# Fitting a nanobody to a mixed helical surface

A surface where greasy side chains sit beside charged and polar ones poses a chemical problem: a binder must shield the first kind from water without stranding the second. Here that surface is a largely helical site on biogenesis of lysosome-related organelles complex 1 subunit 7 from Bergeyella porcorum, and the binder is a 119-residue nanobody. All structures and binding effects below are computed predictions, not experimental findings.

The target, possibly one domain of the protein: MSSGFMATTTTQSPALSNKFKNKTTEVFYASELLSQISTFPKFQNSDLNQEVSLLKNNISEYVYAVQNHNLIRQEEYLYRIEKSYKKIQSIRKTLSPKDDEIINRHLVRIKSNLYQLQSIKRDSLK

The starting nanobody: EVQLVESGGGLVQPGGSLRLSCAASGRTSSILVVGWFRQAPGQEREFVALISWSTGTTDYSDSAKGRFTISRDNAKNTVYLQMNSLKPEDTGVYFCAAVDYRDIDSEYWGQGTQVTVSS

Folding the sequences together gives this model.
């Protein structure tokens, strides 16, 4: 009844629209970012925890702006994310080597996922 | 693995309506996005509409916007495409596709359902 050629995707690489591929990747990286900020650890440094809380809020707002196609708010929250990142990098200089290693791992993953989400947006504008 | 079964296609006059269904089964909790695509003879498969499995947010192609509505029935794990004001250029085979969070570069496809709009 069903054909193996109709069920196989190995020989059929249908051209998907940029809109579908971009939306799929957007949903994926938005979910990854929200998960990463929800599991971000707390530290003994209260100034650091305050800046991390601001970073988390700004990332949440950025994801929301992306999902609602609000370009102005996307740029606003990207700017705020950059500011929070710079303050966190300054505070990191005062952390123990162990705490610095921990926060660095989380920051790197967040930056990578933010980059992926931003890259999709640039491609969709072309 | 996810299995998709389309239904609801048929022959309809211009200006008419059809509702397509895409029933999902298997590991449906891992689905990120479901999309509808269509393919006319001799043409590339064309994106029509998508819906996020978890949030319900939607997006449409320019040709579908304003005439088609994608929706999900939470109880039945089924995605619908309500097509109104159908035109002969909407004729084609309609496929649903699902993307799994474990591999966003691959899609699960149904076998398709034929939609024919002619007077």

Numbering is sequential along each chain and follows no antibody scheme. Mutations are always in the binder, whose three recognition loops are CDR1, CDR2 and CDR3.

## 1. T to I at position 57

The first candidate mutates T57 in CDR2. The starting design has no reliable pose, so the threonine has no contacts to describe. In a word, the prediction is: better.

I57 rests against the target's Q67. Isoleucine keeps threonine's branched shape but drops the hydroxyl, which may suit the carbon stem of glutamine. The mutation is carried forward.

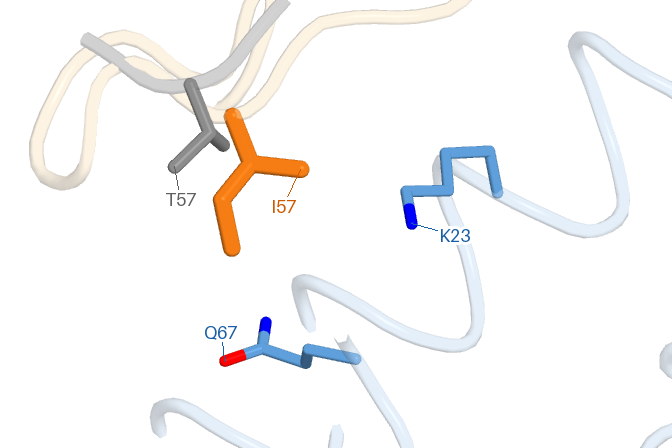
T to I at position 57 near target K23 and Q67, with the old side chain gray, the new one orange and target residues blue, as in all close-ups. Only one of the repeated predictions is pictured each time, with dashes for its possible hydrogen bonds; the text counts only contacts that most of the models share.

## 2. L to D at position 50

L50, in CDR2, lies against the target's F20 and K23. According to the prediction, aspartate makes the binder better at holding the target.

D50 keeps both contacts and adds a salt bridge to K23. That lysine also gains contact with the binder's V33, a hydrogen bond with the backbone of I57 and a salt bridge with D59. Answering its positive charge probably organizes this whole region. D50 stays.

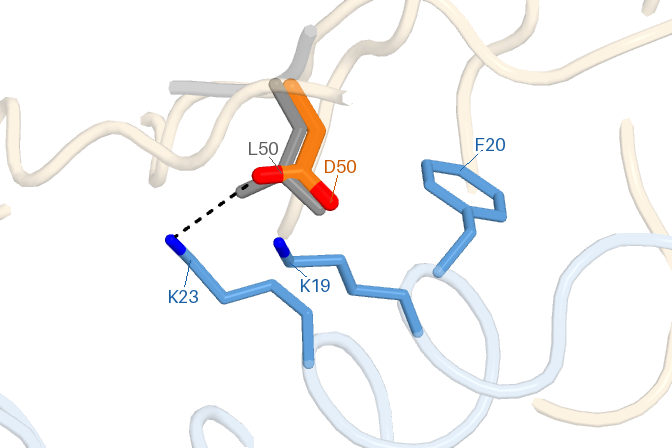
L to D at position 50, with target K19, F20 and K23.

## 3. V to Q at position 33

V33, in CDR1, nestles against target F20, K23 and V27. The predicted interface with glutamine is far worse than that of the best design so far.

No dependable pose emerges. A longer, polar side chain plausibly fits poorly in this compact, mostly greasy spot, so V33 remains.

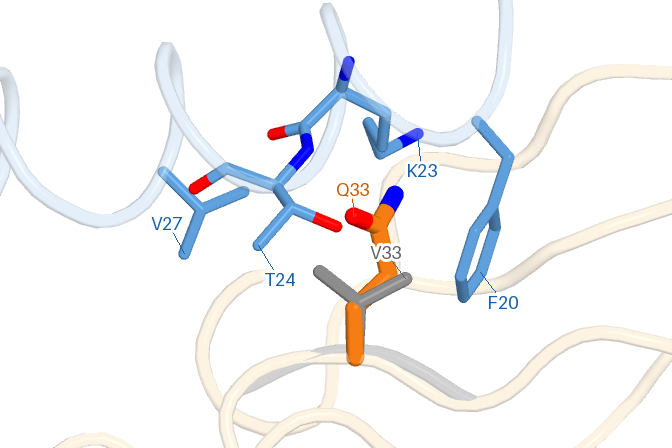
V to Q at position 33, overlaid on the earlier pose, with target F20, K23, T24 and V27.

## 4. V to E at position 34, I to N at 57, Y to F at 108

V34 in CDR1 only grazes target F20, and Y108 in CDR3 has no lasting target contact. I57 touches Q67 and hydrogen-bonds to K23 through its backbone. Summed up in a word, the predicted result is worse.

E34 and F108 remain peripheral, while N57 only brushes K23 and Q67. The pose moves, and although the binder's D59 now leans on K23, D50 loses its salt bridge. Weaker anchoring of that lysine may be responsible, but no single mutation can be blamed. None is kept.

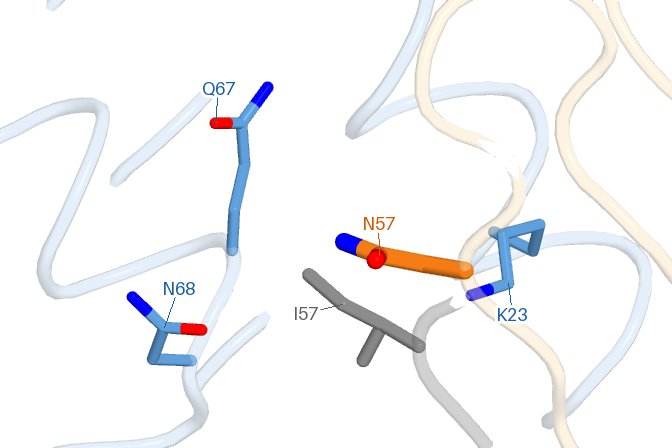
I to N at position 57, with target K23, Q67 and N68.

## 5. L to V at position 32, D to E at 50, E to L at 107

L32 in CDR1 touches target V27 and F28, D50 contacts F20 and pairs with K23, and E107 in CDR3 touches L16. The model predicts that these mutations make the binder far worse at holding the target.

The candidate finds no credible pose and is dropped. Valine may fall short of its partners, or glutamate may place its charge too far out, but the effects cannot be separated.

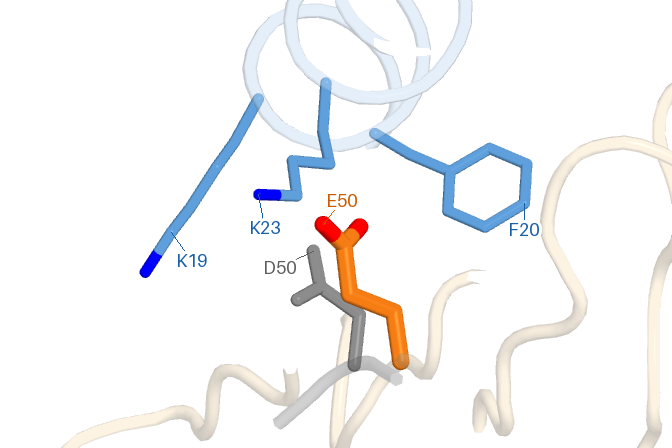
D to E at position 50, with target K19, F20 and K23.

## 6. D to Y at position 50

This candidate changes only D50, the neighbor of target F20 and salt-bridge partner of K23. Its computed interface is far worse than that of the best design so far.

The pose becomes uncertain. Lost charge is unlikely to be the whole reason, since neutral leucine supports a pose here, so the ring's bulk probably matters too. D50 is retained.

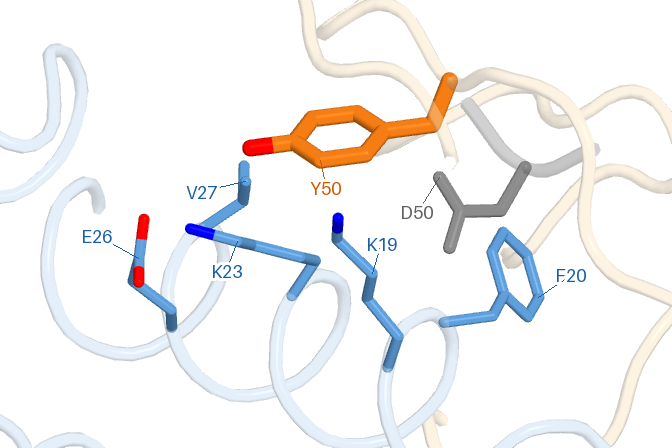
D to Y at position 50, with target K19, F20, K23, E26 and V27.

## 7. V to S at position 99

V99, in CDR3, sits against target F20 and T24. If I had to give the prediction in one word, it would be better.

The binder shifts, and S99 keeps both contacts while adding a hydrogen bond to T24. A small hydroxyl side chain seems to satisfy the threonine without crowding the phenylalanine. S99 joins I57 and D50.

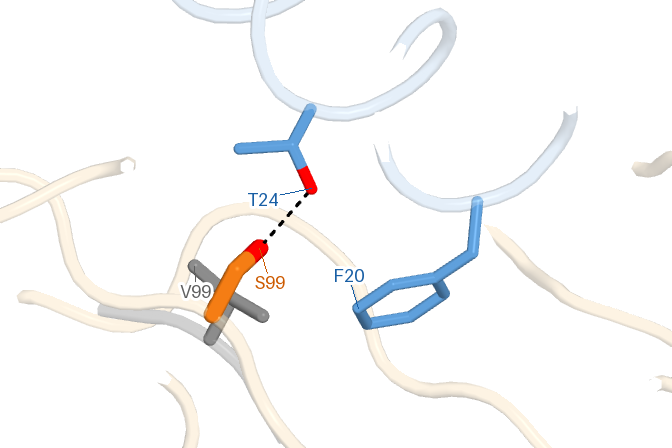
V to S at position 99, with target F20 and T24.

## 8. V to I at position 33, I to V at 57, Y to R at 101

V33 now contacts target F20, K23, T24 and V27. I57 still engages K23 and Q67, and Y101 in CDR3 lies on F28. According to the prediction, the three mutations leave the binder far worse at holding the target.

I33 loses F20, and V57 loses the backbone hydrogen bond and scarcely reaches Q67. R101 keeps F28 and forms a salt bridge with E32. In the altered pose, binder R45 meets L16 and E107 hydrogen-bonds to Q12, but binder F47 leaves K19, D50 leaves F20 and D59 loses a hydrogen bond to H69. These central losses apparently outweigh the gains, and the set is discarded.

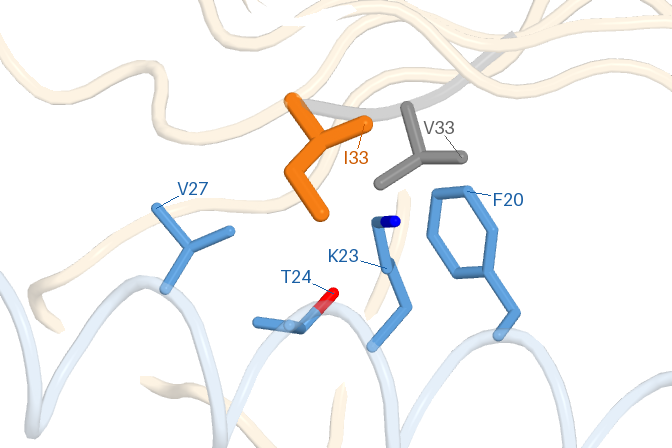
V to I at position 33, with target F20, K23, T24 and V27.

## 9. I to R at position 104

I104, in CDR3, covers target T24 and F28. With arginine, the predicted interface is worse than that of the best design so far.

R104 touches the same residues but gains no salt bridge, and the binder moves so that D50 loses F20. A long, charged side chain may fit this patch less neatly. I104 stays.

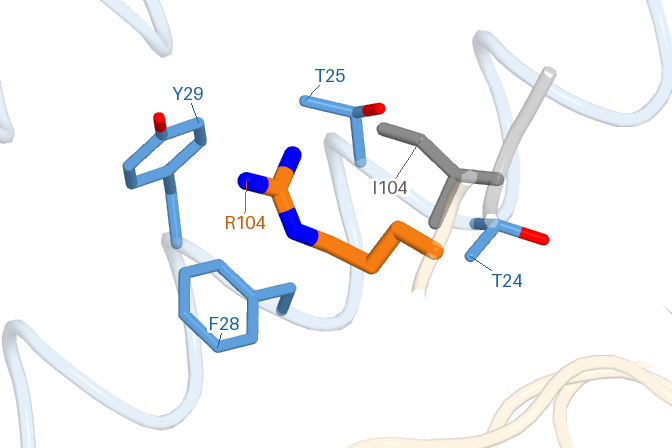
I to R at position 104, with target T24, T25, F28 and Y29.

## 10. D to T at position 59

D59, in CDR2, forms a salt bridge with target K23 and a hydrogen bond with H69. My one-word summary of the prediction is neutral.

T59 instead rests on K19 and hydrogen-bonds to K23. The exchange appears about even, perhaps because D50 still answers the lysine's charge. The best design so far keeps D59.

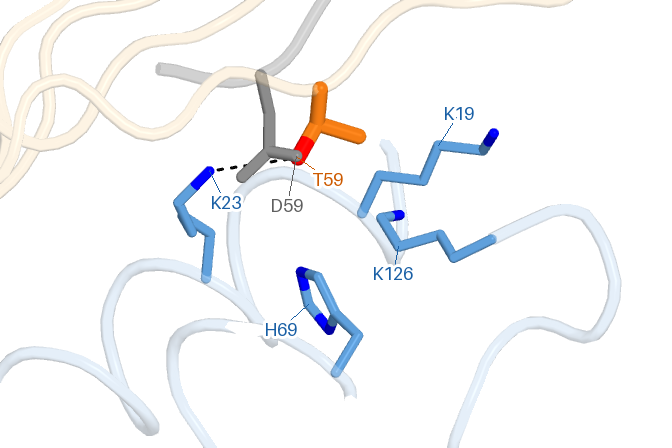
D to T at position 59, with target K19, K23, H69 and K126.

## 11. S to Y at position 99, I to Q at 104, E to F at 107

All three positions are in CDR3. S99 contacts target F20 and hydrogen-bonds to T24, I104 covers T24 and F28, and E107 now touches F20. The mutations are predicted to make the binder far worse at holding the target.

No trustworthy pose remains. Two new rings could crowd the interface while glutamine weakens a greasy contact, though their shares are unknown. None is carried forward.

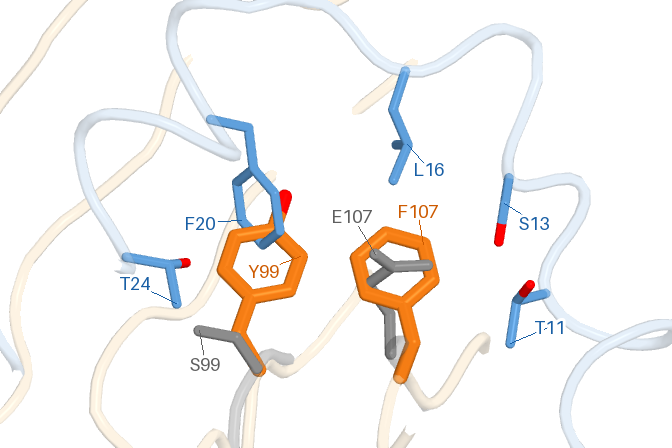
S to Y at position 99 and E to F at 107, overlaid on the earlier pose, with target T11, S13, L16, F20 and T24.

## 12. A to L at position 97

A97, at the base of CDR3, makes only glancing contact with target F20. The modelled interface with leucine is worse than that of the best design so far.

L97 has no stable target contact, the pose changes and D50 again loses F20. The extra bulk may act indirectly by disturbing the binder's own packing. A97 is kept.

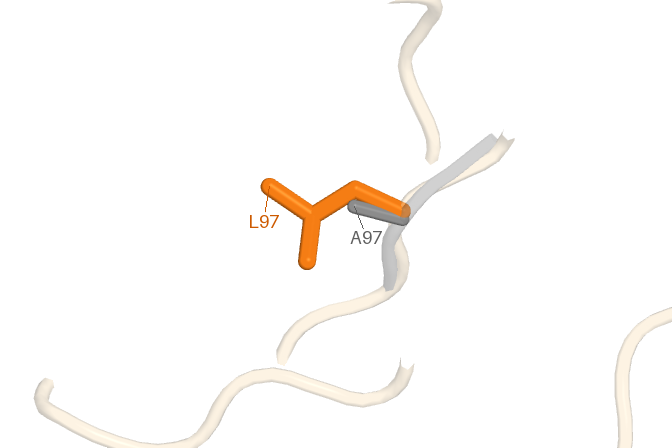
A to L at position 97, with the old binder overlaid on the new pose and no target residue close enough to draw.

## 13. I to W at position 104

This candidate returns to I104 and its contacts with target T24 and F28. Put briefly, the prediction is far worse.

The model cannot place the binder with confidence. Tryptophan is hydrophobic but large, and together with the arginine result this suggests limited room. Isoleucine remains.

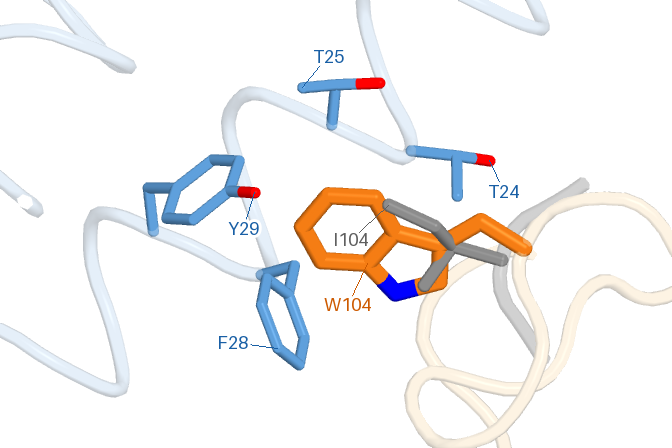
I to W at position 104, overlaid on the earlier pose, with target T24, T25, F28 and Y29.

## 14. S to R at position 99

S99 touches target F20 and T24 and hydrogen-bonds to the latter. By the prediction, arginine makes the binder far worse at holding the target.

There is no reliable pose. Arginine can donate hydrogen bonds, but is probably too long for a space that accepts valine and serine. S99 stays.

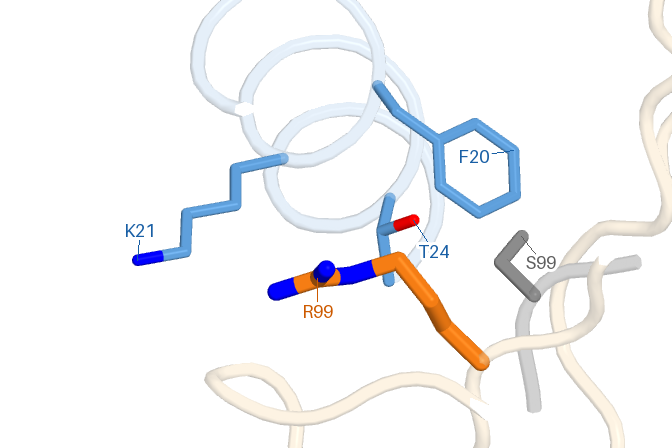
S to R at position 99, with target F20, K21 and T24.

## 15. S to G at position 99

Glycine removes the side chain that meets target F20 and T24. The predicted interface is far worse than that of the best design so far.

Again no pose is convincing, so serine is retained. Losing the hydrogen bond cannot explain everything, because valine holds a pose without it. Glycine may leave a gap or loosen CDR3.

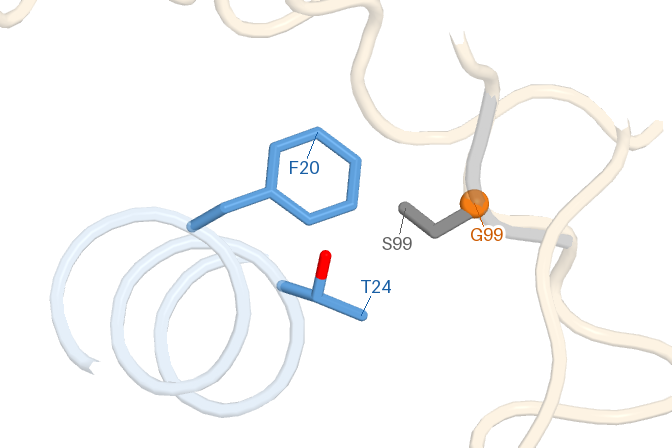
S to G at position 99, overlaid on the earlier pose, with target F20 and T24.

## 16. T to A at position 58, Y to R at 101, E to A at 107

T58 in CDR2 only skims target K23, Y101 lies on F28, and E107 touches F20. In a word, the predicted outcome is better.

The pose adjusts. A58 stays marginal, A107 settles against L16, and R101 keeps F28 while forming a salt bridge with E32. Pairing one charge and removing another from a greasy area could both help. R101 also appears in candidate 8, however, and no mutation here is tested alone, so the credit belongs to the set. All three are kept.

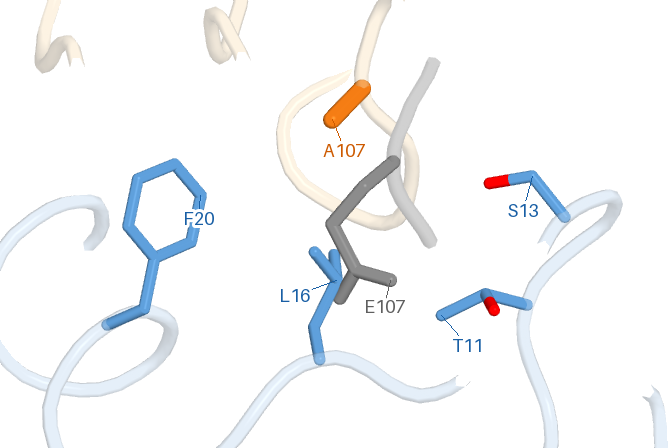
E to A at position 107, with target T11, S13, L16 and F20.

## The best design and what this target wants

Candidate 16 is the best overall, carrying D50, I57, A58, S99, R101 and A107. It is predicted to be far better than the start, though its modelled interface is only moderately confident.

Its sequence: EVQLVESGGGLVQPGGSLRLSCAASGRTSSILVVGWFRQAPGQEREFVADISWSTGIADYSDSAKGRFTISRDNAKNTVYLQMNSLKPEDTGVYFCAASDRRDIDSAYWGQGTQVTVSS

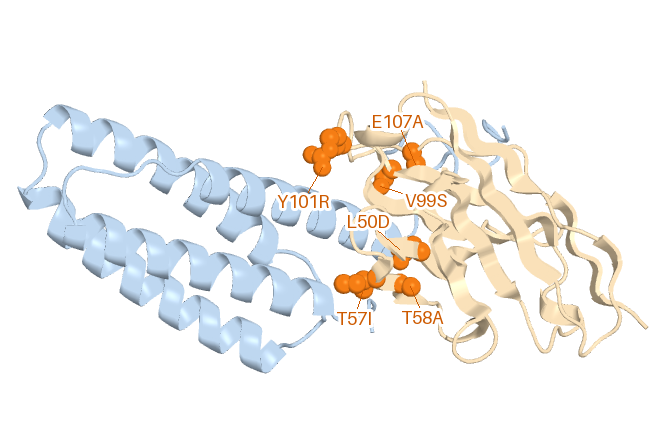
The whole final complex, with the target pale blue, the binder pale orange and side chains that differ from the start as orange spheres.

The predictions favor close hydrophobic cover along the target's L16, F20, V27 and F28. The binder's L32, V33 and I104 supply part of it, and A107 touches L16. The unmutated framework also contributes: F37 meets L16 and F20, F47 meets S17, K19 and F20, W109 meets P14 and L16, and the backbone of Y60 hydrogen-bonds to K19.

They also favor well-placed polar partners. Target K23 is best served by a short acid at binder position 50, with aspartate or threonine at 59 and an isoleucine at 57 that also reaches Q67. Target T24 suits a small hydroxyl at 99. Arginine at 101 can pair with target E32, though its individual benefit is unproven.

What the predictions disfavor is mostly added bulk: glutamine at 33, tyrosine at 50, leucine at 97, arginine at 99, and arginine or tryptophan at 104. Glycine at 99 warns against removing too much. Be wary, too, of shifts that pull D50 away from target F20 or K23, since every candidate showing one is predicted to fare worse.